The target is a nucleotidyltransferase from Bacteroidales.

Target sequence: MKNSIIRILKNYFSTQPIQRAWLFGSVSRGEDGPNSDVDILVEFAPNGQVSLFKHASMMTDLENILKRSVDLVSTGSHIFPWVKENIDNEKILIYERETTR

Starting minibinder sequence: SNLSEEEATALDARLAREYPEVLRVLRKWKRRNERILAEKIEELARAGGEERGELIEIIASYIAAIAALQEYIEAAERGREETRRRLRRRGAQ

Predicted starting complex, target first:
Amino acid sequence: MKNSIIRILKNYFSTQPIQRAWLFGSVSRGEDGPNSDVDILVEFAPNGQVSLFKHASMMTDLENILKRSVDLVSTGSHIFPWVKENIDNEKILIYERETTR
Amino acid sequence: SNLSEEEATALDARLAREYPEVLRVLRKWKRRNERILAEKIEELARAGGEERGELIEIIASYIAAIAALQEYIEAAERGREETRRRLRRRGAQ
Repeated sequence: MKNSIIRILKNYFSTQPIQRAWLFGSVSRGEDGPNSDVDILVEFAPNGQVSLFKHASMMTDLENILKRSVDLVSTGSHIFPWVKENIDNEKILIYERETTR
Repeated sequence: SNLSEEEATALDARLAREYPEVLRVLRKWKRRNERILAEKIEELARAGGEERGELIEIIASYIAAIAALQEYIEAAERGREETRRRLRRRGAQ
């Protein structure tokens, strides 16, 4: 169910160097069955230096938690040029790090 | 500053488990970029005017992304092999 996916993602991202996260793709549209990829866009926290190893490990972590294939991509990355072009109409904000004192 | 032999072996064992997953992810990302690049090249064949110039810049960005991912894959392959060599050397003591 989409709501349980969102709850799981919020909990995971709260422990990671993530500023914002969105769902996009078929899950965002409410399509495709439980075997569809879960497509996630993240904005990494400012001044966080997230290595490709860390990025890949987060993606693998989420696949293990969700028991589904995940594609985890980031904003402002030279390896995902398509992010600028196509995501705004599909994406749904699911996590935003709260400012706390 | 130097890891103990046990700590170094544990680190290498962890890396040996992680490298296959890193490589899988990098290859998945490269394949997605390659698919999109092919689509952009087809669009370019039909584009004219201002849109053609913009599309050429977009295509260049995909070519650069694919090249970067290939370099990352090759570096990860080298890292995986070096990790395996270190584990073999310690096991052969």

All structures and binding effects here are computed rather than measured, so they may be mistaken.

## Mutant 1

The starting design is the first template, the best design so far. How does Val22Pro, in the binder's first helix, compare?

Result: Predicted affinity is much lower. Val22 rests against target Phe53, whereas the mutant has no reliable placement. Proline lacks a backbone amide hydrogen and probably disrupts the helix.

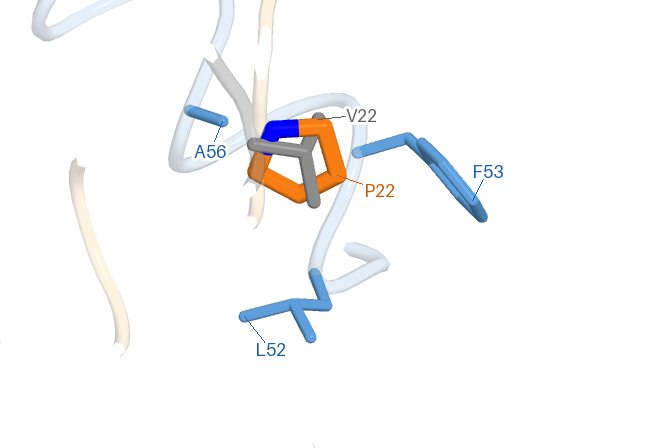
Val22Pro, with the old side chain gray, the new one orange, and target Leu52, Phe53 and Ala56 blue. Only one of the repeated predictions is pictured each time, with dashes for its possible hydrogen bonds; some don't hold up in repeat predictions, and the text doesn't count them.

## Mutant 2

What does Lys28Gly + Leu69Phe, one replacement in each helix, do?

Result: It comes out far behind in the prediction, with no dependable pose. Glycine gives up Lys28's salt bridge to target Asp37, hydrogen bonds to Ser69 and the Val70 backbone, and packing against Met59 and Asp71. Phenylalanine may crowd target Ile79, where Leu69 sits. Either could be responsible.

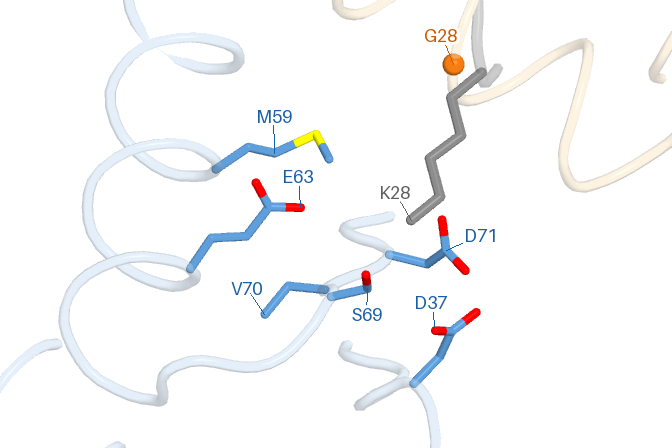
Lys28Gly beside target Asp37, Met59, Ser69, Val70 and Asp71.

## Mutant 3

How does Arg32Lys + Arg85Glu fare?

Result: Predicted affinity is about the same, and the template stays. In the first helix, Lys32 keeps arginine's salt bridge to target Asp71 and its contact with Trp82, suggesting that either long, positive side chain serves. Binder position 85 has no lasting target contact in either form. Elsewhere, binder Glu21 leaves target Thr60.

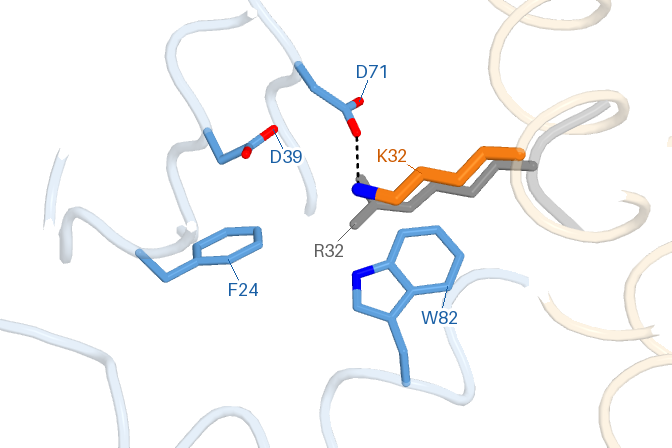
Arg32Lys with target Asp39, Asp71 and Trp82.

## Mutant 4

What follows from Leu69Lys in the second helix?

Result: The mutant falls far behind in the prediction and cannot be placed with confidence. Leu69 lies against target Ile79, a nonpolar partner that would probably offer a buried charge no compensation.

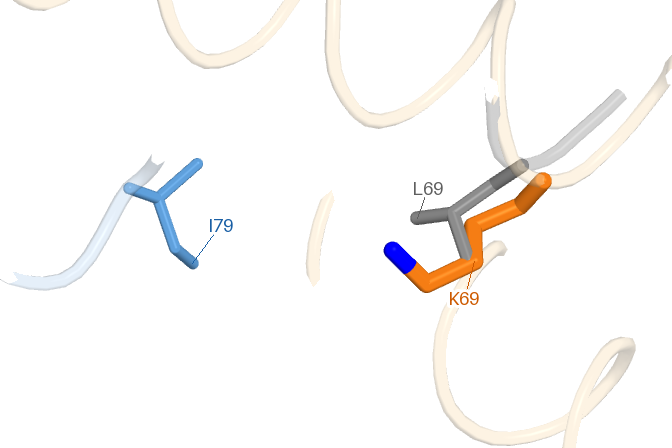
Leu69Lys next to target Ile79.

## Mutant 5

Where does Glu21Trp, in the first helix, stand against the template?

Result: Its predicted affinity is much lower. Glu21 touches target Thr60, but no trustworthy complex emerges with tryptophan. The large ring may be too bulky for this spot.

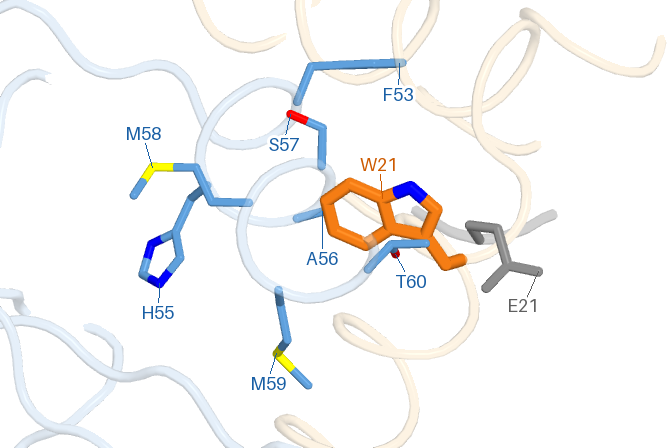
Glu21Trp laid onto the template's pose, near target Phe53, Ala56, Met59 and Thr60.

## Mutant 6

What happens with Arg24His + Ile36Trp, both in the first helix?

Result: The pair comes out far behind in the prediction, its position uncertain. Histidine, shorter and mostly neutral, is unlikely to keep Arg24's salt bridge to target Glu63. Tryptophan may not fit where Ile36 meets target Trp82. The effects cannot be separated.

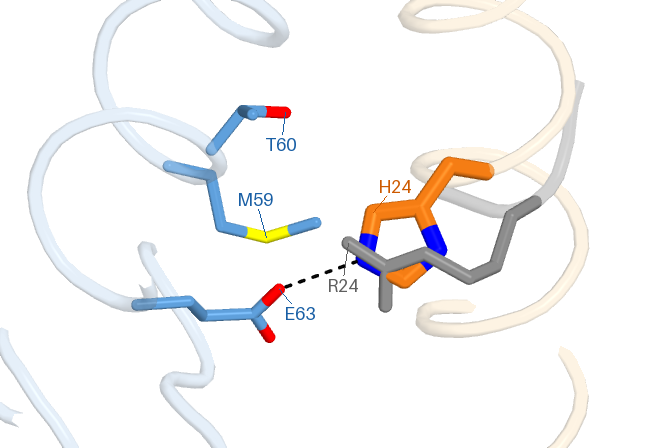
Arg24His with target Met59, Thr60 and Glu63.

## Mutant 7

How does Glu21Ile + Ala68Asp compare?

Result: It comes out ahead in the prediction and becomes the template. Binder position 21 trades contact with target Thr60 for nonpolar packing against Ala56. In the second helix, Ala68 only grazes target His78 and Ile79, whereas Asp68 lies against His78 and hydrogen-bonds to it. Binder Ile58 loses contact with target Glu85. Both new pairings make chemical sense, but neither can be credited alone.

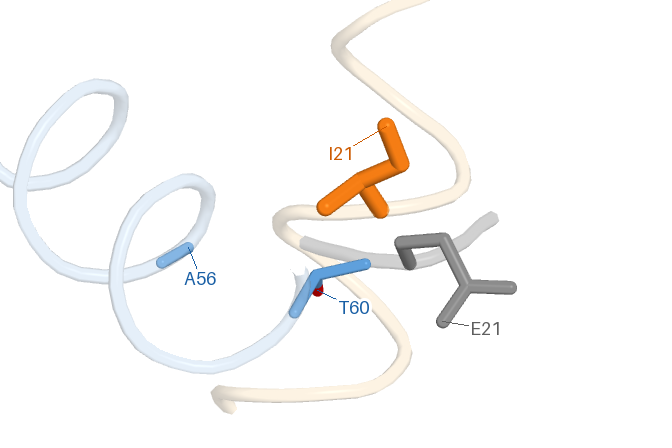
Glu21Ile beside target Ala56 and Thr60.

## Mutant 8

What is the effect of Ala8Gln, early in the first helix?

Result: The prediction is essentially level, so the template is kept. Neither side chain holds a contact with the target, which probably explains the indifference.

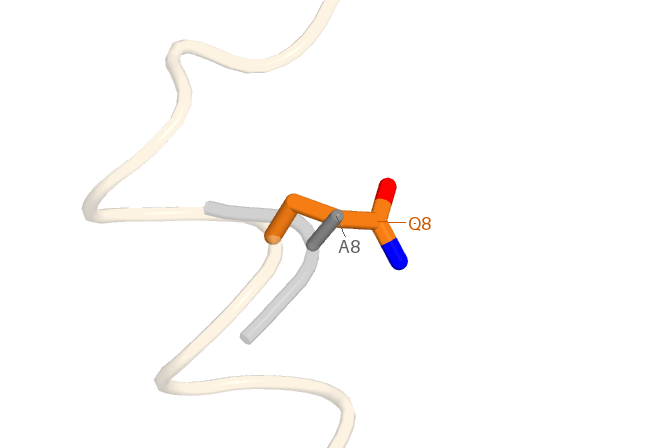
Ala8Gln, with no target residue close enough to draw.

## Mutant 9

What does Ser61Phe + Ala65Tyr do in the second helix?

Result: Predicted affinity is far lower, and no convincing pose remains. In the template, Ser61 touches target Pro81, and Ala65 nestles against target Ile79 and Pro81. One or both aromatic rings may overfill this close approach.

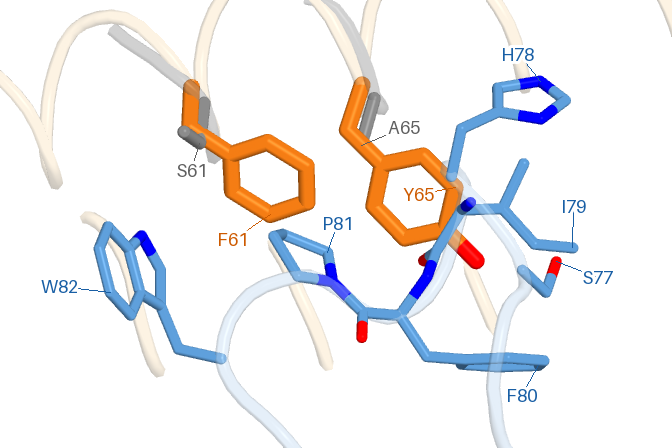
Ser61Phe + Ala65Tyr laid onto the template's pose, with target His78, Ile79, Phe80, Pro81 and Trp82.

## Mutant 10

How does Trp29Tyr, in the first helix, fare?

Result: It finishes far behind in the prediction. Trp29 contacts target Leu52, His55, Met59, Ile79 and Phe80. Tyrosine keeps Met59 and Phe80 and hydrogen-bonds to His55 and the backbone of target Leu72, but loses Leu52 and Ile79. The new bonds apparently cannot make up for the larger ring's nonpolar coverage.

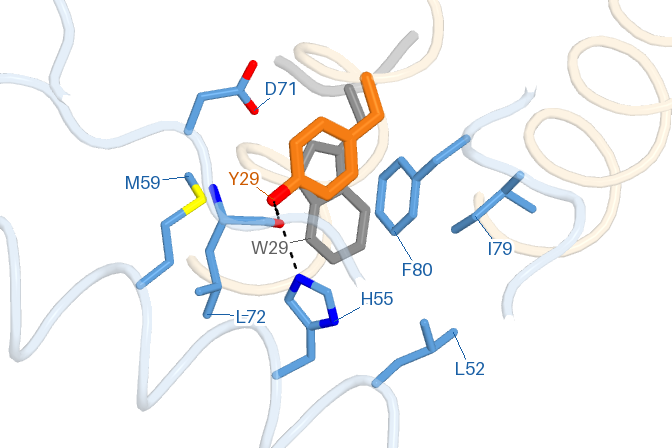
Trp29Tyr among target Leu52, His55, Met59, Leu72, Ile79 and Phe80.

## Mutant 11

What happens with Ser61Phe alone?

Result: Predicted affinity is roughly unchanged, and the template keeps serine. Either side chain touches target Pro81. Since phenylalanine is tolerated here, mutant 9's loss probably comes from Ala65Tyr, alone or in combination with it.

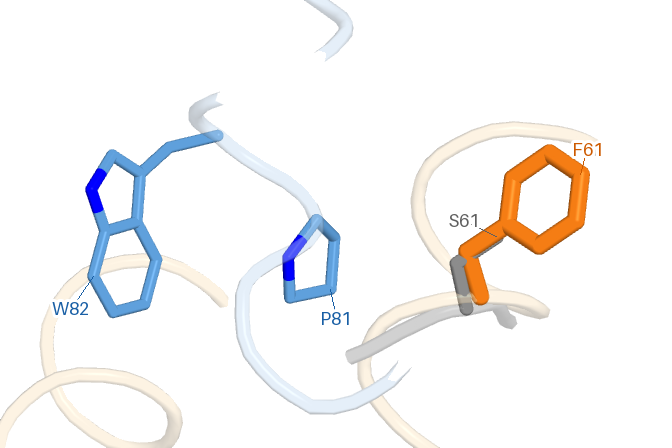
Ser61Phe near target Pro81 and Trp82.

## Mutant 12

Where does Val22Ser + Glu57Trp stand?

Result: The prediction puts it far behind, without a settled binding position. Small, polar serine is probably a poor substitute for Val22 against target Phe53. Glu57, in the binder's second helix, has no persistent target contact, so suspicion falls on position 22, though tryptophan may contribute.

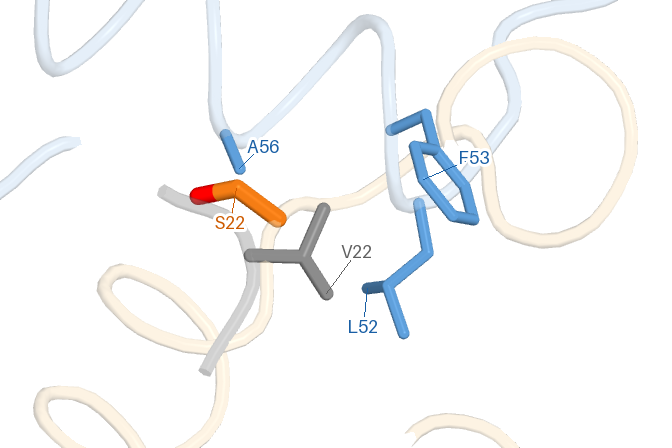
Val22Ser laid onto the template's pose, with target Leu52, Phe53 and Ala56.

## Mutant 13

What follows from Tyr62Leu + Leu69Tyr, both in the second helix?

Result: Predicted affinity is much lower. Tyr62 lies against target Pro81 and Trp82 and hydrogen-bonds to Asn86 and the Pro81 backbone; leucine meets target Phe80 instead. Tyr69 loses leucine's hold on target Ile79. The binder shifts, and its Trp29 separates from target Ile79 and Phe80. Either replacement might cause this wider disturbance.

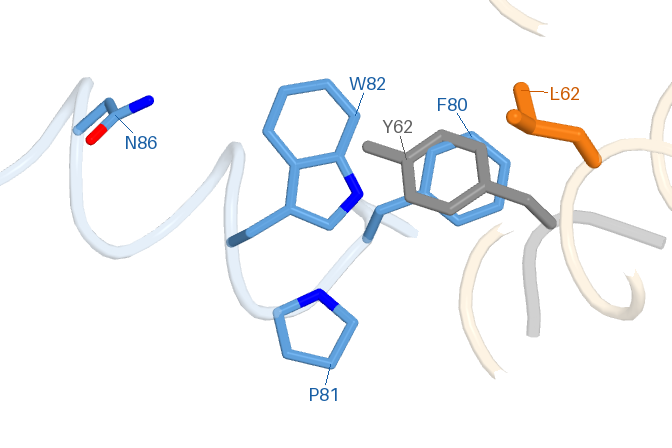
Tyr62Leu with target Phe80, Pro81, Trp82 and Asn86.

## Mutant 14

How does Lys28Pro compare?

Result: It comes out far behind in the prediction and lacks a credible pose. In this template, Lys28 lies along target Met59, forms a salt bridge with Glu63, and hydrogen-bonds to Ser69 and the Val70 backbone. Proline cannot supply those polar links and may also bend the first helix.

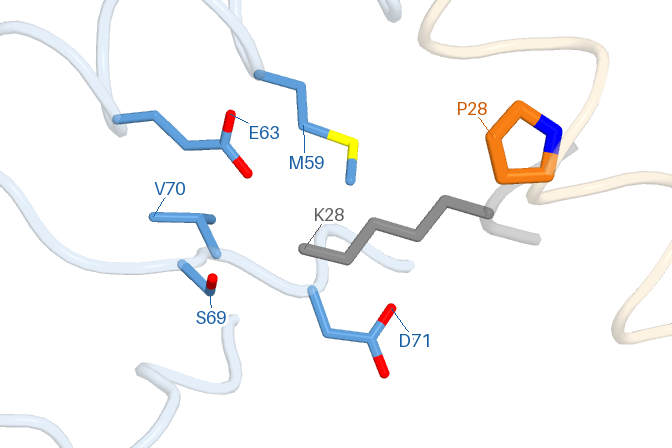
Lys28Pro beside target Met59, Glu63, Ser69 and Val70.

## Mutant 15

What is the effect of Leu26Lys in the first helix?

Result: The mutant has much lower predicted affinity. Leu26 touches target Leu52, while lysine finds no stable partner. The binder moves: its Ser61 and Tyr62 reach target Phe80, and its Trp29 loses target Leu52, His55 and Ile79. A charge seems to unsettle this nonpolar cluster.

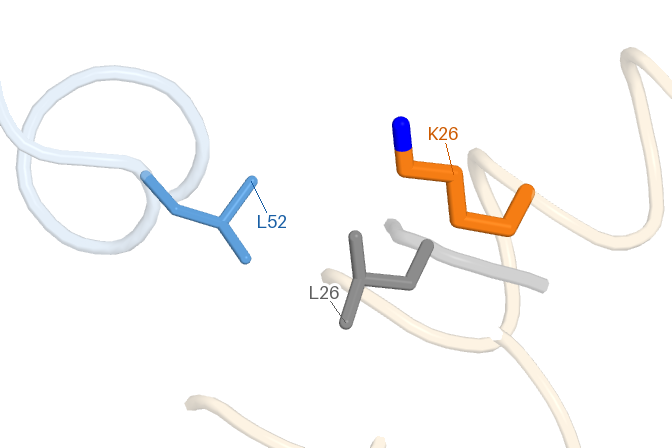
Leu26Lys next to target Leu52.

## Mutant 16

How does Lys28Leu + Ser61Asn fare?

Result: It lands far behind in the prediction, with its placement unresolved. Leucine suits a helix but cannot reproduce lysine's bonds to target Glu63, Ser69 and Val70. Losing polar links would fit all the Lys28 mutants, although binder Asn61, replacing a serine against target Pro81, may share the blame.

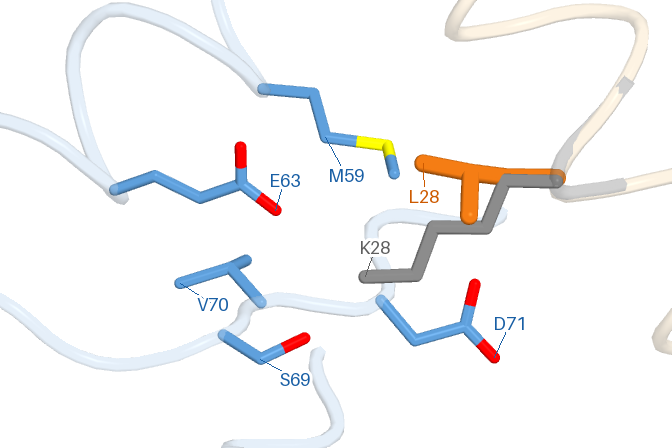
Lys28Leu laid onto the template's pose, with target Met59, Glu63, Ser69 and Val70.

## Mutant 17

What does Asn33Ala do in the first helix?

Result: Predicted affinity is higher, and this mutant becomes the template. Asn33's hydrogen bond to the backbone of target Ile79 disappears, and alanine only brushes target Trp82. However, binder Trp29 gains contact with target Trp82, and binder Tyr62 with target Glu85. The small, helix-favoring residue may let these rings settle more closely, outweighing the lost bond.

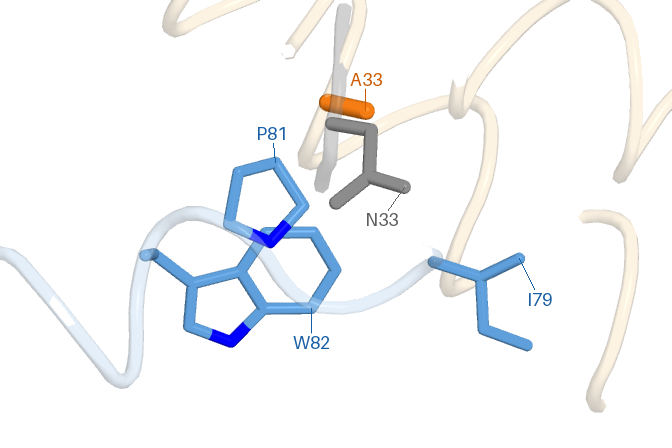
Asn33Ala with target Ile79, Pro81 and Trp82.

## Mutant 18

What happens with Tyr62Gln?

Result: It comes out far behind in the prediction. Tyr62 presses against target Pro81, Trp82 and Glu85, hydrogen-bonding to Glu85 and the Trp82 backbone. Glutamine scarcely reaches Pro81 and Trp82. Although binder Ser61 gains contact with Pro81, binder Trp29 loses Trp82 and binder Lys40 loses its salt bridge to Glu85. As with leucine here, the missing phenol ring appears to cost contacts beyond its own.

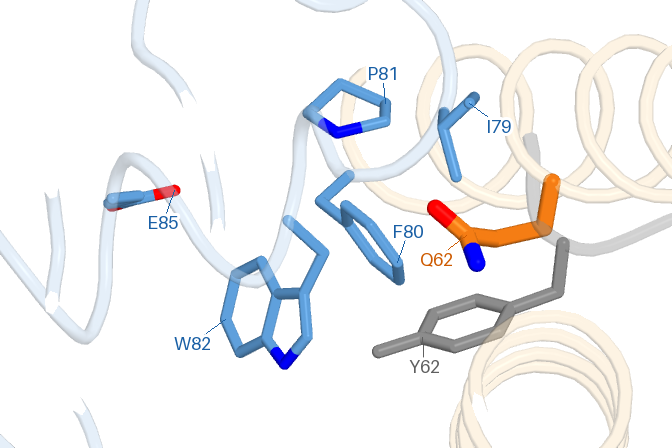
Tyr62Gln beside target Pro81, Trp82 and Glu85.

## The final design

The best design is mutant 17, carrying Glu21Ile + Asn33Ala + Ala68Asp. It comes out far ahead of the starting design in the prediction, with a confidently modelled interface.

Final sequence: SNLSEEEATALDARLAREYPIVLRVLRKWKRRAERILAEKIEELARAGGEERGELIEIIASYIAAIADLQEYIEAAERGREETRRRLRRRGAQ

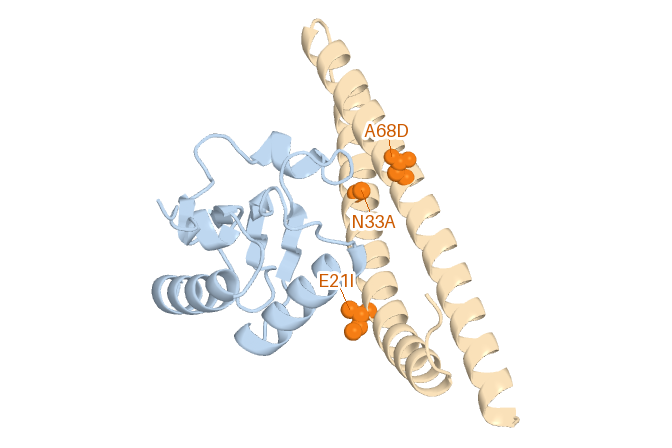
The final complex, with the target pale blue, the binder pale orange, and side chains that differ from the start as orange spheres.

## What this target wants

The predictions favor a nonpolar core built around binder Trp29, whose broad ring reaches target Leu52, His55, Met59, Ile79, Phe80 and Trp82. Binder Tyr62 adds both aromatic packing and hydrogen bonds around target Pro81, Trp82 and Glu85. Aliphatic side chains suit binder positions 22, 26 and 69, facing target Phe53, Leu52 and Ile79 respectively, and small alanines suit binder positions 33 and 65.

Around that core, the predictions favor long, positive side chains at binder positions 24, 28, 32 and 40, opposite target Asp37, Asp39, Glu63, Asp71 and Glu85. Lys28 looks especially important, position 32 accepts lysine or arginine, and the case for Lys40 rests on its modelled contact alone. Binder Ile21 and Asp68 are favored as a pair, against target Ala56 and His78.

The predictions argue against proline in the first helix's binding face, lysine at binder positions 26 or 69, tryptophan at 21, probably a bulky ring at 65, and smaller substitutes for Trp29 or Tyr62. At binder positions 29 and 33 alike, they appear to reward good aromatic packing over an extra hydrogen bond.